# Mutating a minibinder against a TusE sulfurtransferase homolog

A glutamate sits in a loop just beyond a helix of the target, a sulfurtransferase TusE homolog. Its side chain offers a charged tip for polar partners and a short hydrocarbon stem for nonpolar ones.

Target sequence: MTMEAVIANRPVEVNEQGYLLDMNQWDKEIARGIALEEGIELTDRHFEVLNYLRKEQESGTALSIRRVGKSGVVDIKEFYALFPEGPLKKASRIAGIPKPASCI

Starting minibinder, 94 residues: SPQEEEDRRRKRQVRLIIRIIKFLIRLLKRGTTPPEDMREKLSLFVPKVRHLLRIIRPVAKYLEELARAVRGRSLDYEKIIRILTKMKAILEAE

Co-folded model of the target and the binder:
């Protein structure tokens, strides 16, 4: 189901779970707007991880916490520190990419 | 029923706004967020609330006060905390 949400004072299309339907609607302002909803302060380090996730999604790579931890961009411990309590779900939403098939 | 679905959606939206308020108050009290970053977060929050809560009239008064405080030359953290706390109390009574 397609819904309109207002994020960073702009209308965007999201699904019922709040994931952006079009990756091209995304920029740093949208990321910060979603992060506000998740209670996360985005730093440059967060954006390094978010950009990695966006690049992997664009190339069609299936994402998992294990793959992220082996990426060389961030290890699993830091990934949980940056995005507490469900890091892949939160990071994917903030990155403006689809909900991951695997939350582990 | 359509009315029950709407009520559930409204309650979820109110809970989201309360959660964001708690987060913002925590950051303001810690004082470690750079002022420009804090202003940006507050600036993102105001239209989010305006979109979601335009029918809760008592909050609208405080939302206008918040918007003015955010546009100020410098951020008055104690005033902003006071406004956010009043908004949270109203929303929790909802």

That glutamate is target Glu41, and the neighboring helix presents Glu29, Arg32, Leu36 and Glu37. The binder faces them with its first two helices and the loop between. Each mutant is compared with the parent sequence, meaning the best design up to that point. All structures and binding outcomes here are computed, and none has been measured.

## Leu27→Asn

Binder Leu27, in helix 1, rests against target Glu41. Replacing it with asparagine is expected to weaken the complex greatly. The model finds no reliable placement for this mutant, perhaps because a polar amide cannot reproduce leucine's packing and is less suited to a helix. The mutation is dropped.

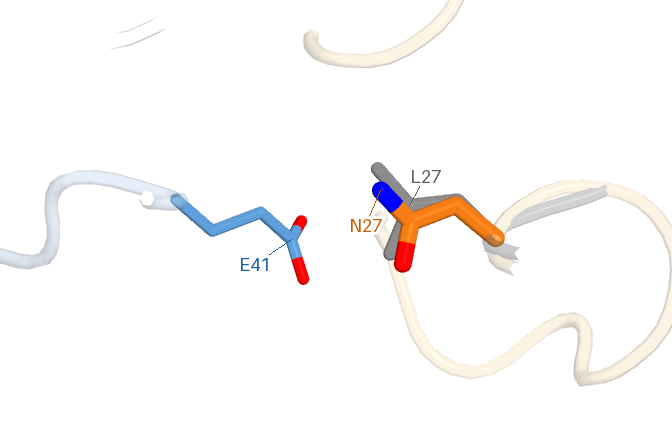
Leu27→Asn laid onto the parent's pose beside target Glu41, with the old side chain gray, the new one orange and the target residue blue. Here and below, any dashes link polar atoms that lie close in one sampled model; the text counts only contacts that most of the models share.

## Glu40→Gln

Binder Glu40, in helix 2, forms a salt bridge with target Arg32. According to the prediction, glutamine here makes the binder better at holding the target. Gln40 hydrogen-bonds to both Glu29 and Arg32 of the target, while binder Leu24 loses its packing against target Leu36. A neutral amide probably suits this pair of opposite charges because it can engage the arginine without repelling the glutamate. This mutant becomes the parent sequence.

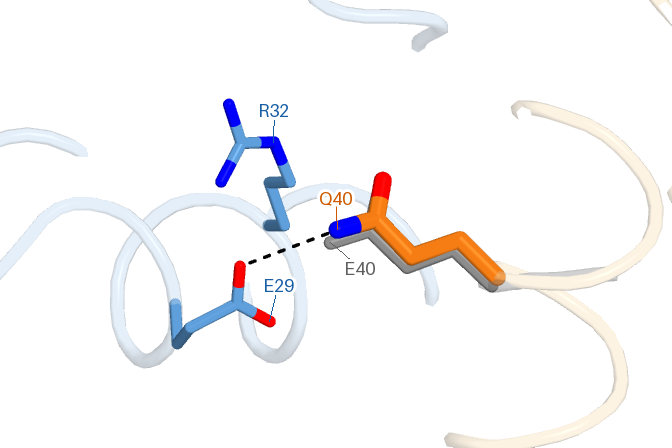
Glu40→Gln with target Glu29 and Arg32.

## Leu27→Ala

This mutation shortens binder Leu27, still against target Glu41, to alanine. Predicted binding is much lower, and no dependable complex emerges. Alanine favors helices, so the likelier explanation for both mutants at this position is the loss of nonpolar bulk. Leucine stays.

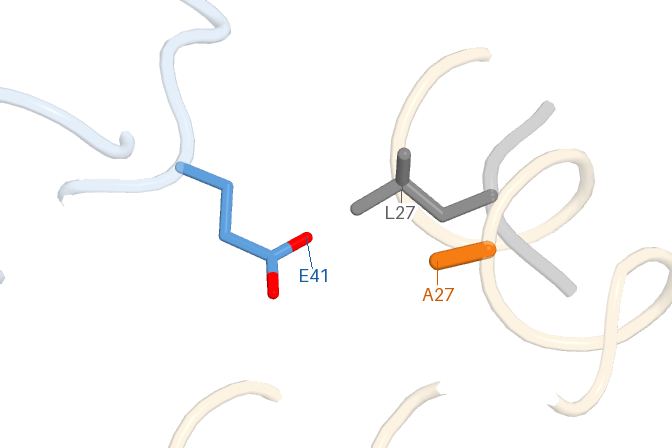
Leu27→Ala with target Glu41.

## Thr33→Ser

Thr33, in the binder's loop, both hydrogen-bonds to target Glu41 and presses against it. With serine in its place, the model reports improved binding. Ser33 keeps the hydrogen bond and gives up the packing, which suggests that the hydroxyl is the useful part and may settle more easily without threonine's methyl group. Ser33 is carried forward.

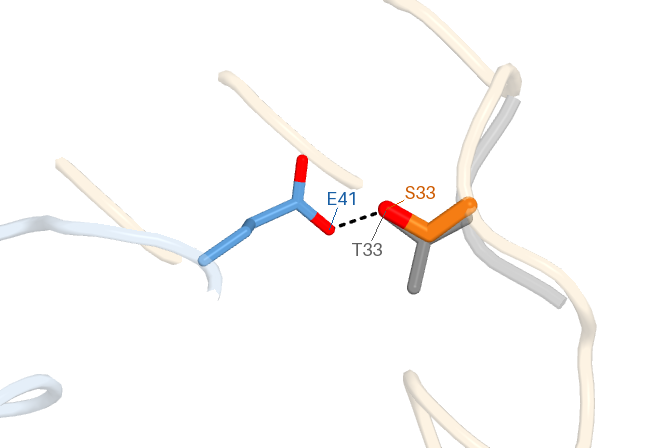
Thr33→Ser with target Glu41.

## Phe23→Ser/Lys41→Leu/Leu44→His/Lys48→Ile

Binder Phe23 covers target Leu36, Gly39, Ile40 and Glu41, and binder Lys41 pairs with that same glutamate. Binder Leu44 meets target Ala8 and Arg32, while binder Lys48 reaches target Glu37 and the backbone of Val6.

Together, the four mutations are expected to weaken the complex severely. The mutant has no trustworthy pose. Removing an aromatic ring and two salt bridges is plausibly costly, but the effects cannot be separated. The parent sequence stands.

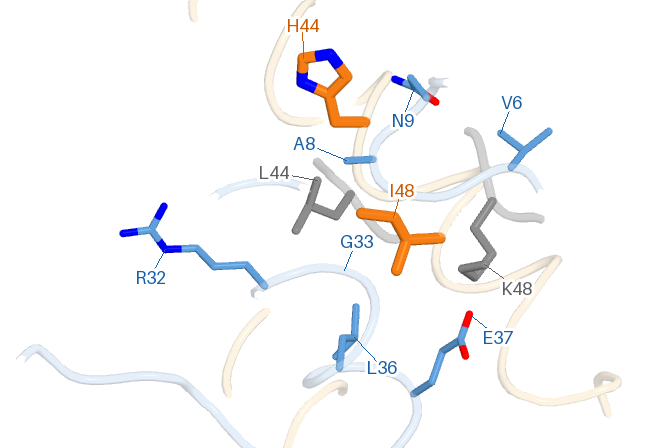
Leu44→His and Lys48→Ile with target residues including Val6, Ala8, Arg32 and Glu37.

## Ile20→Tyr/Gln40→Asp/Lys41→Tyr/Pro47→Gln

Binder Ile20 lies on target Leu36 and Glu37, and binder Gln40 meets target Glu29 and Arg32. The binder's Lys41 and Pro47 touch target Glu41 and Asn9, respectively.

The prediction makes this mutant far worse at holding the target, and its position is uncertain. Two tyrosines may crowd the interface, and aspartate returns a negative charge to the neighborhood of target Glu29. None of the four is kept.

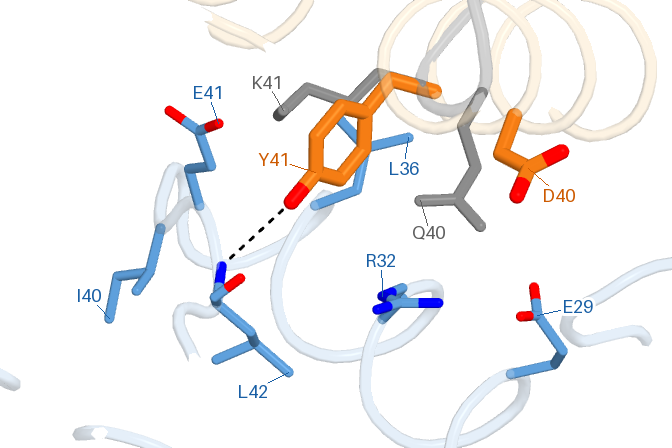
Lys41→Tyr and Gln40→Asp with target residues including Glu29, Arg32 and Glu41.

## Phe45→Val

Binder Phe45, in helix 2, only grazes target Leu36. With valine there, computed binding is much lower. Val45 makes no lasting target contact, and the binder loses the contacts of Leu44, Pro47 and Lys48 with target Arg32, Asn9 and the Val6 backbone, respectively. Binder Leu24 and Leu44 now lean on target Leu36. The ring probably helps position helix 2, a reminder that a residue can matter through its neighbors. Phe45 is retained.

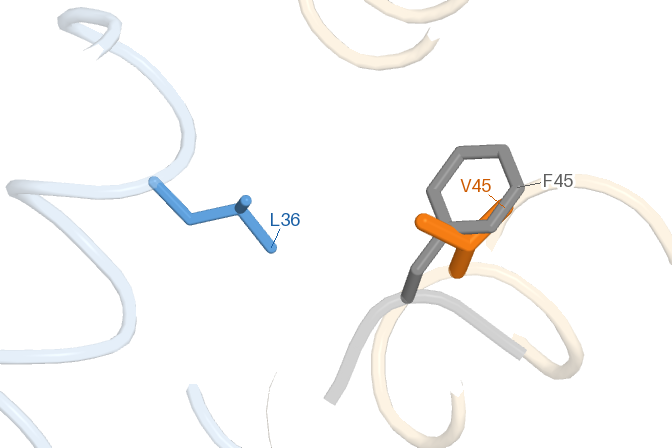
Phe45→Val with target Leu36.

## Leu44→Gln

Binder Leu44, in helix 2, sits against target Ala8 and Arg32. For glutamine, the model gives sharply impaired binding and no reliable bound arrangement. Alanine's methyl group and arginine's stem likely form a nonpolar patch that suits leucine better than an amide. The mutation is discarded.

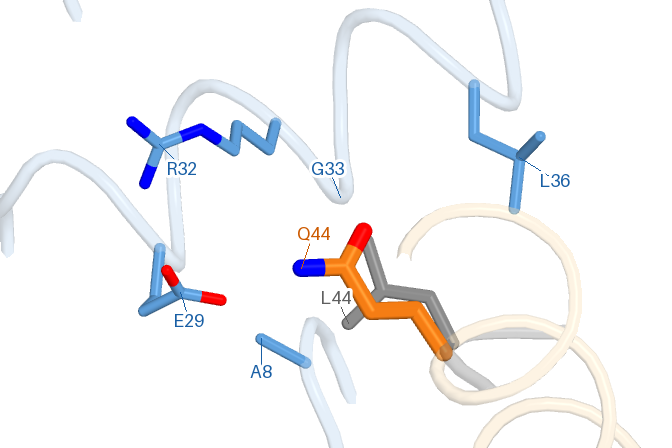
Leu44→Gln laid onto the parent's pose, with target residues including Ala8, Arg32 and Leu36.

## Ser33→Gln

Binder Ser33 hydrogen-bonds to target Glu41. Lengthening it to glutamine is expected to weaken the complex substantially. Gln33 merely brushes that glutamate, and binder Leu27 loses its contact with it too. Serine and threonine both make the bond, so the spacing seems to favor a hydroxyl close to the backbone. Serine remains.

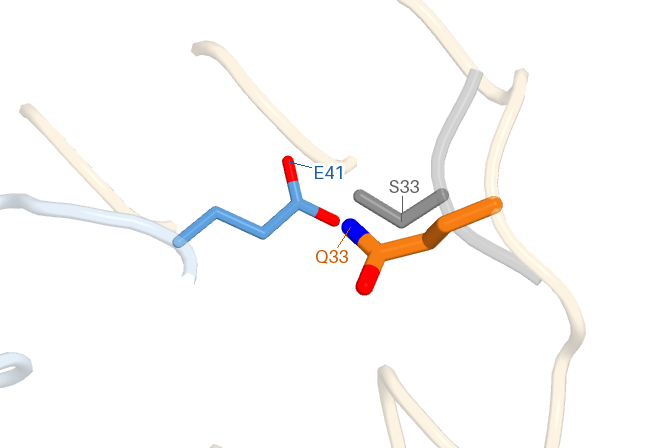
Ser33→Gln with target Glu41.

## Leu16→Tyr/Leu24→Phe/Lys41→Phe/His51→Asp

In helix 1, binder Leu16 touches target Glu37 and binder Leu24 skims target Leu36. In helix 2, binder Lys41 pairs with target Glu41 and binder His51 rests on target Val6.

According to the prediction, these mutations leave the binder much worse at holding the target. No convincing pose is found. Three new aromatic rings may be too bulky, and aspartate adds negative charge near an acidic site. The parent sequence is unchanged.

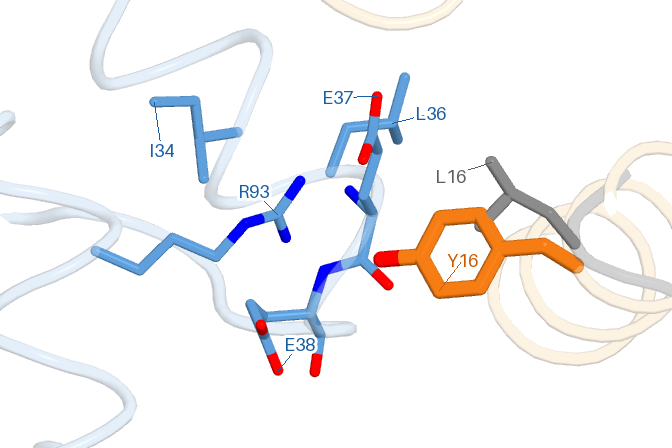
Leu16→Tyr laid onto the parent's pose, with target residues including Leu36, Glu37 and Glu38.

## Leu16→Phe

Here binder Leu16, which lies against target Glu37, changes alone to phenylalanine. Modelled binding is far lower, and the binder cannot be placed with confidence. Both side chains are nonpolar, so shape is the likely problem: a rigid ring may not fit where leucine does. That would also agree with the tyrosine-containing mutant. Leu16 stays.

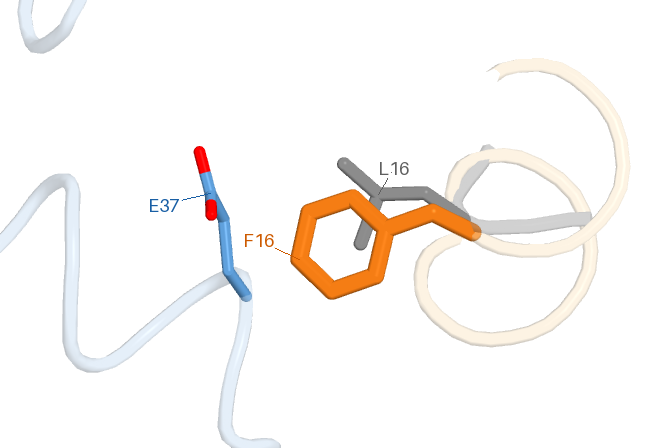
Leu16→Phe laid onto the parent's pose beside target Glu37.

## Leu28→Met/Lys48→Met/His51→Gln/Lys61→Arg

Binder Lys48 forms a salt bridge with target Glu37 and a hydrogen bond to the backbone of target Val6, a residue that binder His51 also touches. Binder Leu28 and Lys61 have no consistent target contact.

The model returns greatly impaired binding. Met48 still lies against target Glu37, Gln51 still touches target Val6, and binder Leu24 gains contact with target Leu36. Both of lysine's polar interactions are gone, however, which is a plausible cause that this combination cannot isolate. The set is dropped.

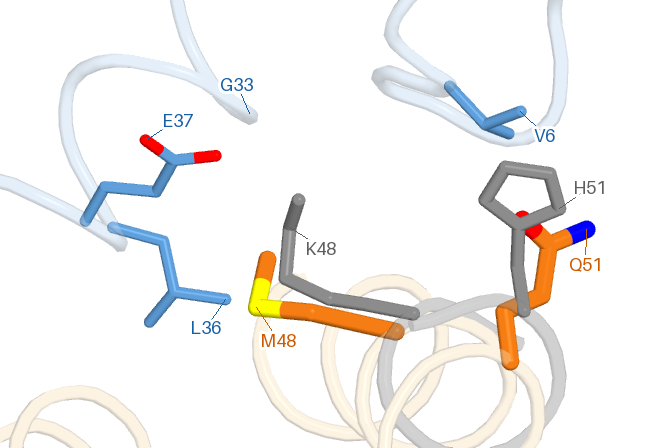
Lys48→Met and His51→Gln with target Val6, Gly33, Leu36 and Glu37.

## Ser33→Thr/Gln40→Glu/Glu65→Arg/Ile80→Met

Binder Ser33, bonded to target Glu41, and binder Gln40, beside target Glu29 and Arg32, revert to their starting identities. Binder Glu65 and Ile80, in helices 3 and 4, make no regular target contact.

The combination is expected to weaken the complex greatly, and it yields no dependable pose. Undoing two favorable mutations probably contributes. Yet the starting design has a modelled interface with Thr33 and Glu40, so the other two may matter as well. Nothing is carried forward.

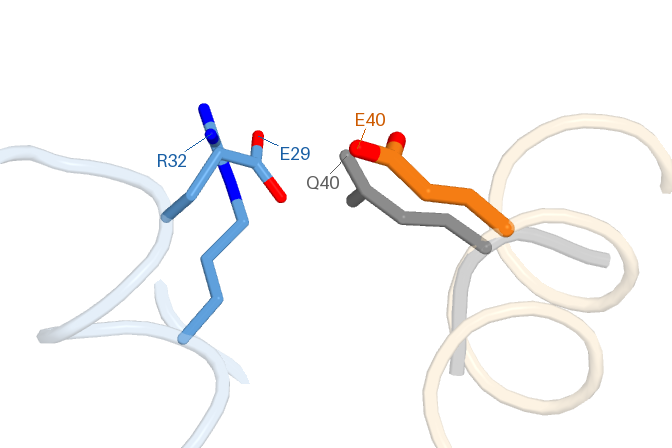
Gln40→Glu laid onto the parent's pose, with target Glu29 and Arg32.

## Phe23→Ser

Binder Phe23, which spans target Leu36, Gly39, Ile40 and Glu41, now becomes serine on its own. The prediction leaves the binder far worse at holding the target, with no settled placement. A small hydroxyl side chain presumably cannot replace the ring's broad cover where the target's helix turns into a loop. Phenylalanine is kept.

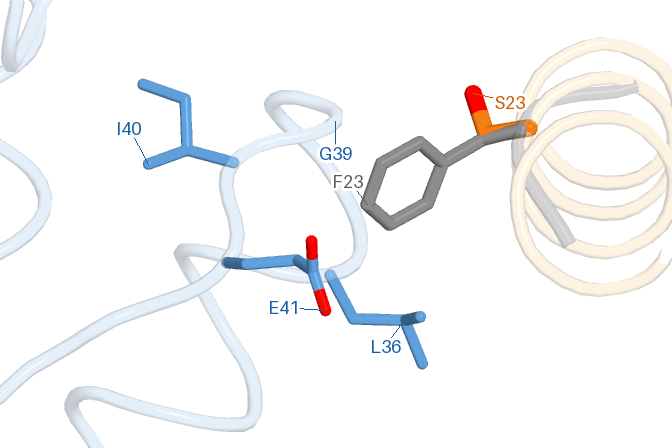
Phe23→Ser laid onto the parent's pose, with target Leu36, Gly39, Ile40 and Glu41.

## Ser33→Lys/Gln40→Glu/Lys41→Val/Phe45→Leu

Binder Ser33 and Lys41 both engage target Glu41. Binder Gln40 meets target Glu29 and Arg32, and binder Phe45 lightly touches target Leu36.

For this mutant, predicted binding is much lower, and the bound geometry is unresolved. Earlier single mutations suggest several possible costs: a long side chain at binder position 33, an acid at 40 and a missing ring at 45. The parent sequence holds.

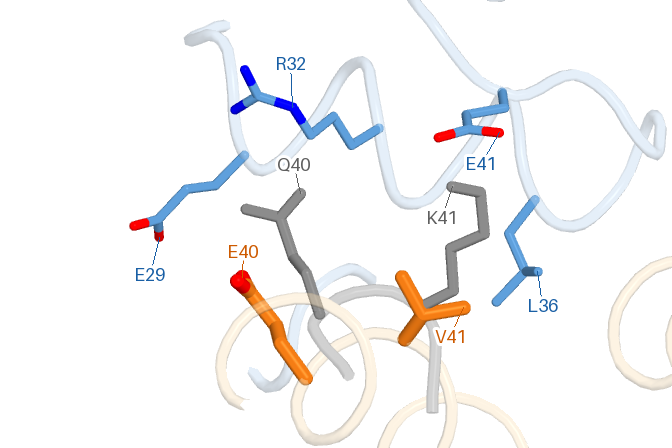
Lys41→Val and Gln40→Glu with target Glu29, Arg32, Leu36 and Glu41.

## Arg30→Lys/Asp37→Asn/Gln40→Thr/Lys41→Met

Binder Arg30 and Asp37 make no persistent target contact. Binder Gln40 hydrogen-bonds to target Glu29 and leans on Arg32, while binder Lys41 lies along target Glu41 in a salt bridge.

The model reports improved binding. Binder Asn37 gains a hydrogen bond to target Glu41, and Met41 preserves the packing without the charge. Binder Thr40 hardly reaches target Arg32, Lys30 has no stable partner, and Leu27 loses its contact with target Glu41. Turning a nearby acid into a hydrogen-bond donor may outweigh the losses, though no single mutation can be credited. All four enter the parent sequence.

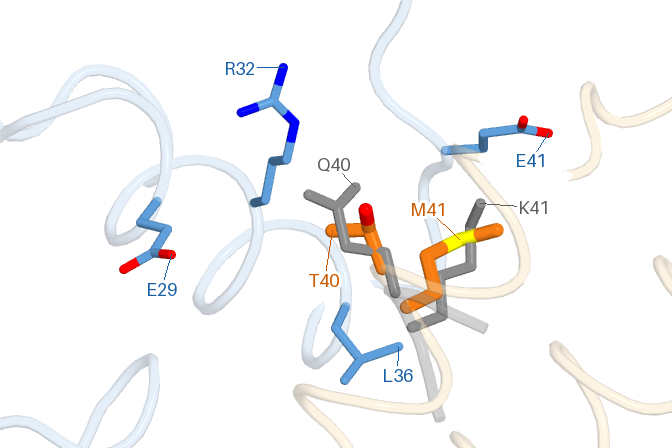
Lys41→Met and Gln40→Thr with target Glu29, Arg32, Leu36 and Glu41.

## Arg10→Ala

Binder Arg10, in helix 1, has no lasting contact with the target. Alanine here is expected to strengthen the complex. Ala10 makes no such contact either, so the interface does not explain the gain, although alanine's preference for helices could play a part. The mutation is carried forward.

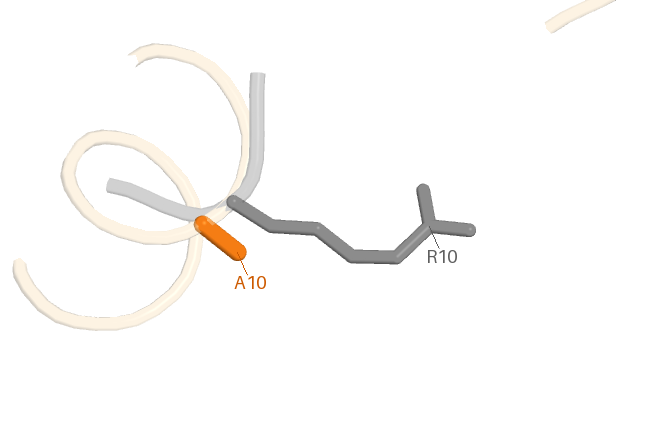
Arg10→Ala, with no target residue near enough to be drawn.

## Arg9→Tyr/Phe23→Thr/Thr40→Tyr/Met41→Asn

Binder Arg9 and Thr40 graze target Met3 and Arg32, respectively. Binder Phe23 covers target Leu36 and Gly39 through Glu41, and binder Met41 rests on that glutamate.

According to the prediction, this mutant is far worse at holding the target. The tyrosines settle against target Met3 and Arg32, and binder Arg19 hydrogen-bonds to the backbone of target Glu37. However, binder Thr23 reaches only target Gly39, Asn41 shifts to target Leu36, and Asn37 loses its bond to target Glu41. The new contacts apparently cannot repay the losses around the target's loop. The mutant is set aside.

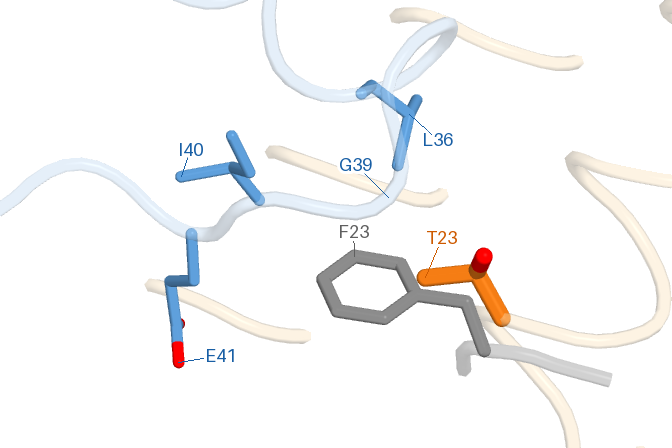
Phe23→Thr with target Leu36, Gly39, Ile40 and Glu41.

## The resulting design

The best design carries Arg10→Ala/Arg30→Lys/Thr33→Ser/Asp37→Asn/Glu40→Thr/Lys41→Met. It is predicted to bind far better than the starting design, with a confidently modelled interface.

Final sequence: SPQEEEDRRAKRQVRLIIRIIKFLIRLLKKGTSPPENMRTMLSLFVPKVRHLLRIIRPVAKYLEELARAVRGRSLDYEKIIRILTKMKAILEAE

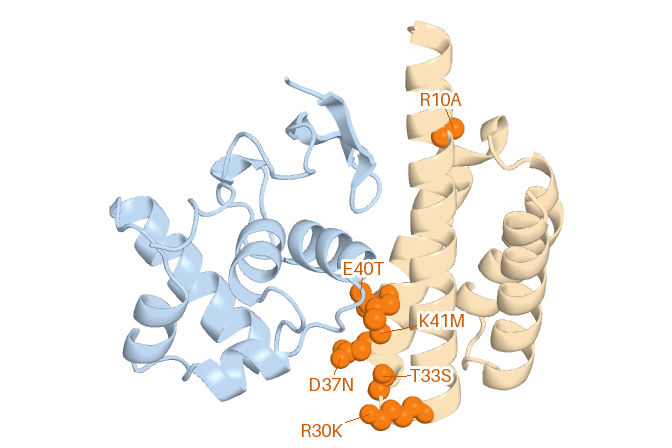
The whole final complex, with the target pale blue, the binder pale orange and side chains that differ from the start as orange spheres.

## What this target wants from a binder

The predictions favor surrounding target Glu41 with hydrogen bonds and nonpolar packing: a small hydroxyl at binder position 33, an amide at 37 and methionine at 41, the last two supported only as part of a group. A salt bridge to this glutamate appears dispensable. Binder Phe23 supplies a broad ring across the same loop.

Along the target's helix, the models favor aliphatic side chains at binder positions 16, 20 and 44, lysine at 48 to pair with target Glu37, and a neutral residue such as glutamine or threonine at 40. Binder Pro47 and His51 extend the interface to target Asn9 and Val6. Binder Leu27 and Phe45 are worth keeping despite little direct contact, probably because they support the binding surface.

The predictions argue against an aromatic ring at binder position 16, smaller side chains at 23, 27 or 45, a long one at 33, an acid at 40 and a polar replacement at 44.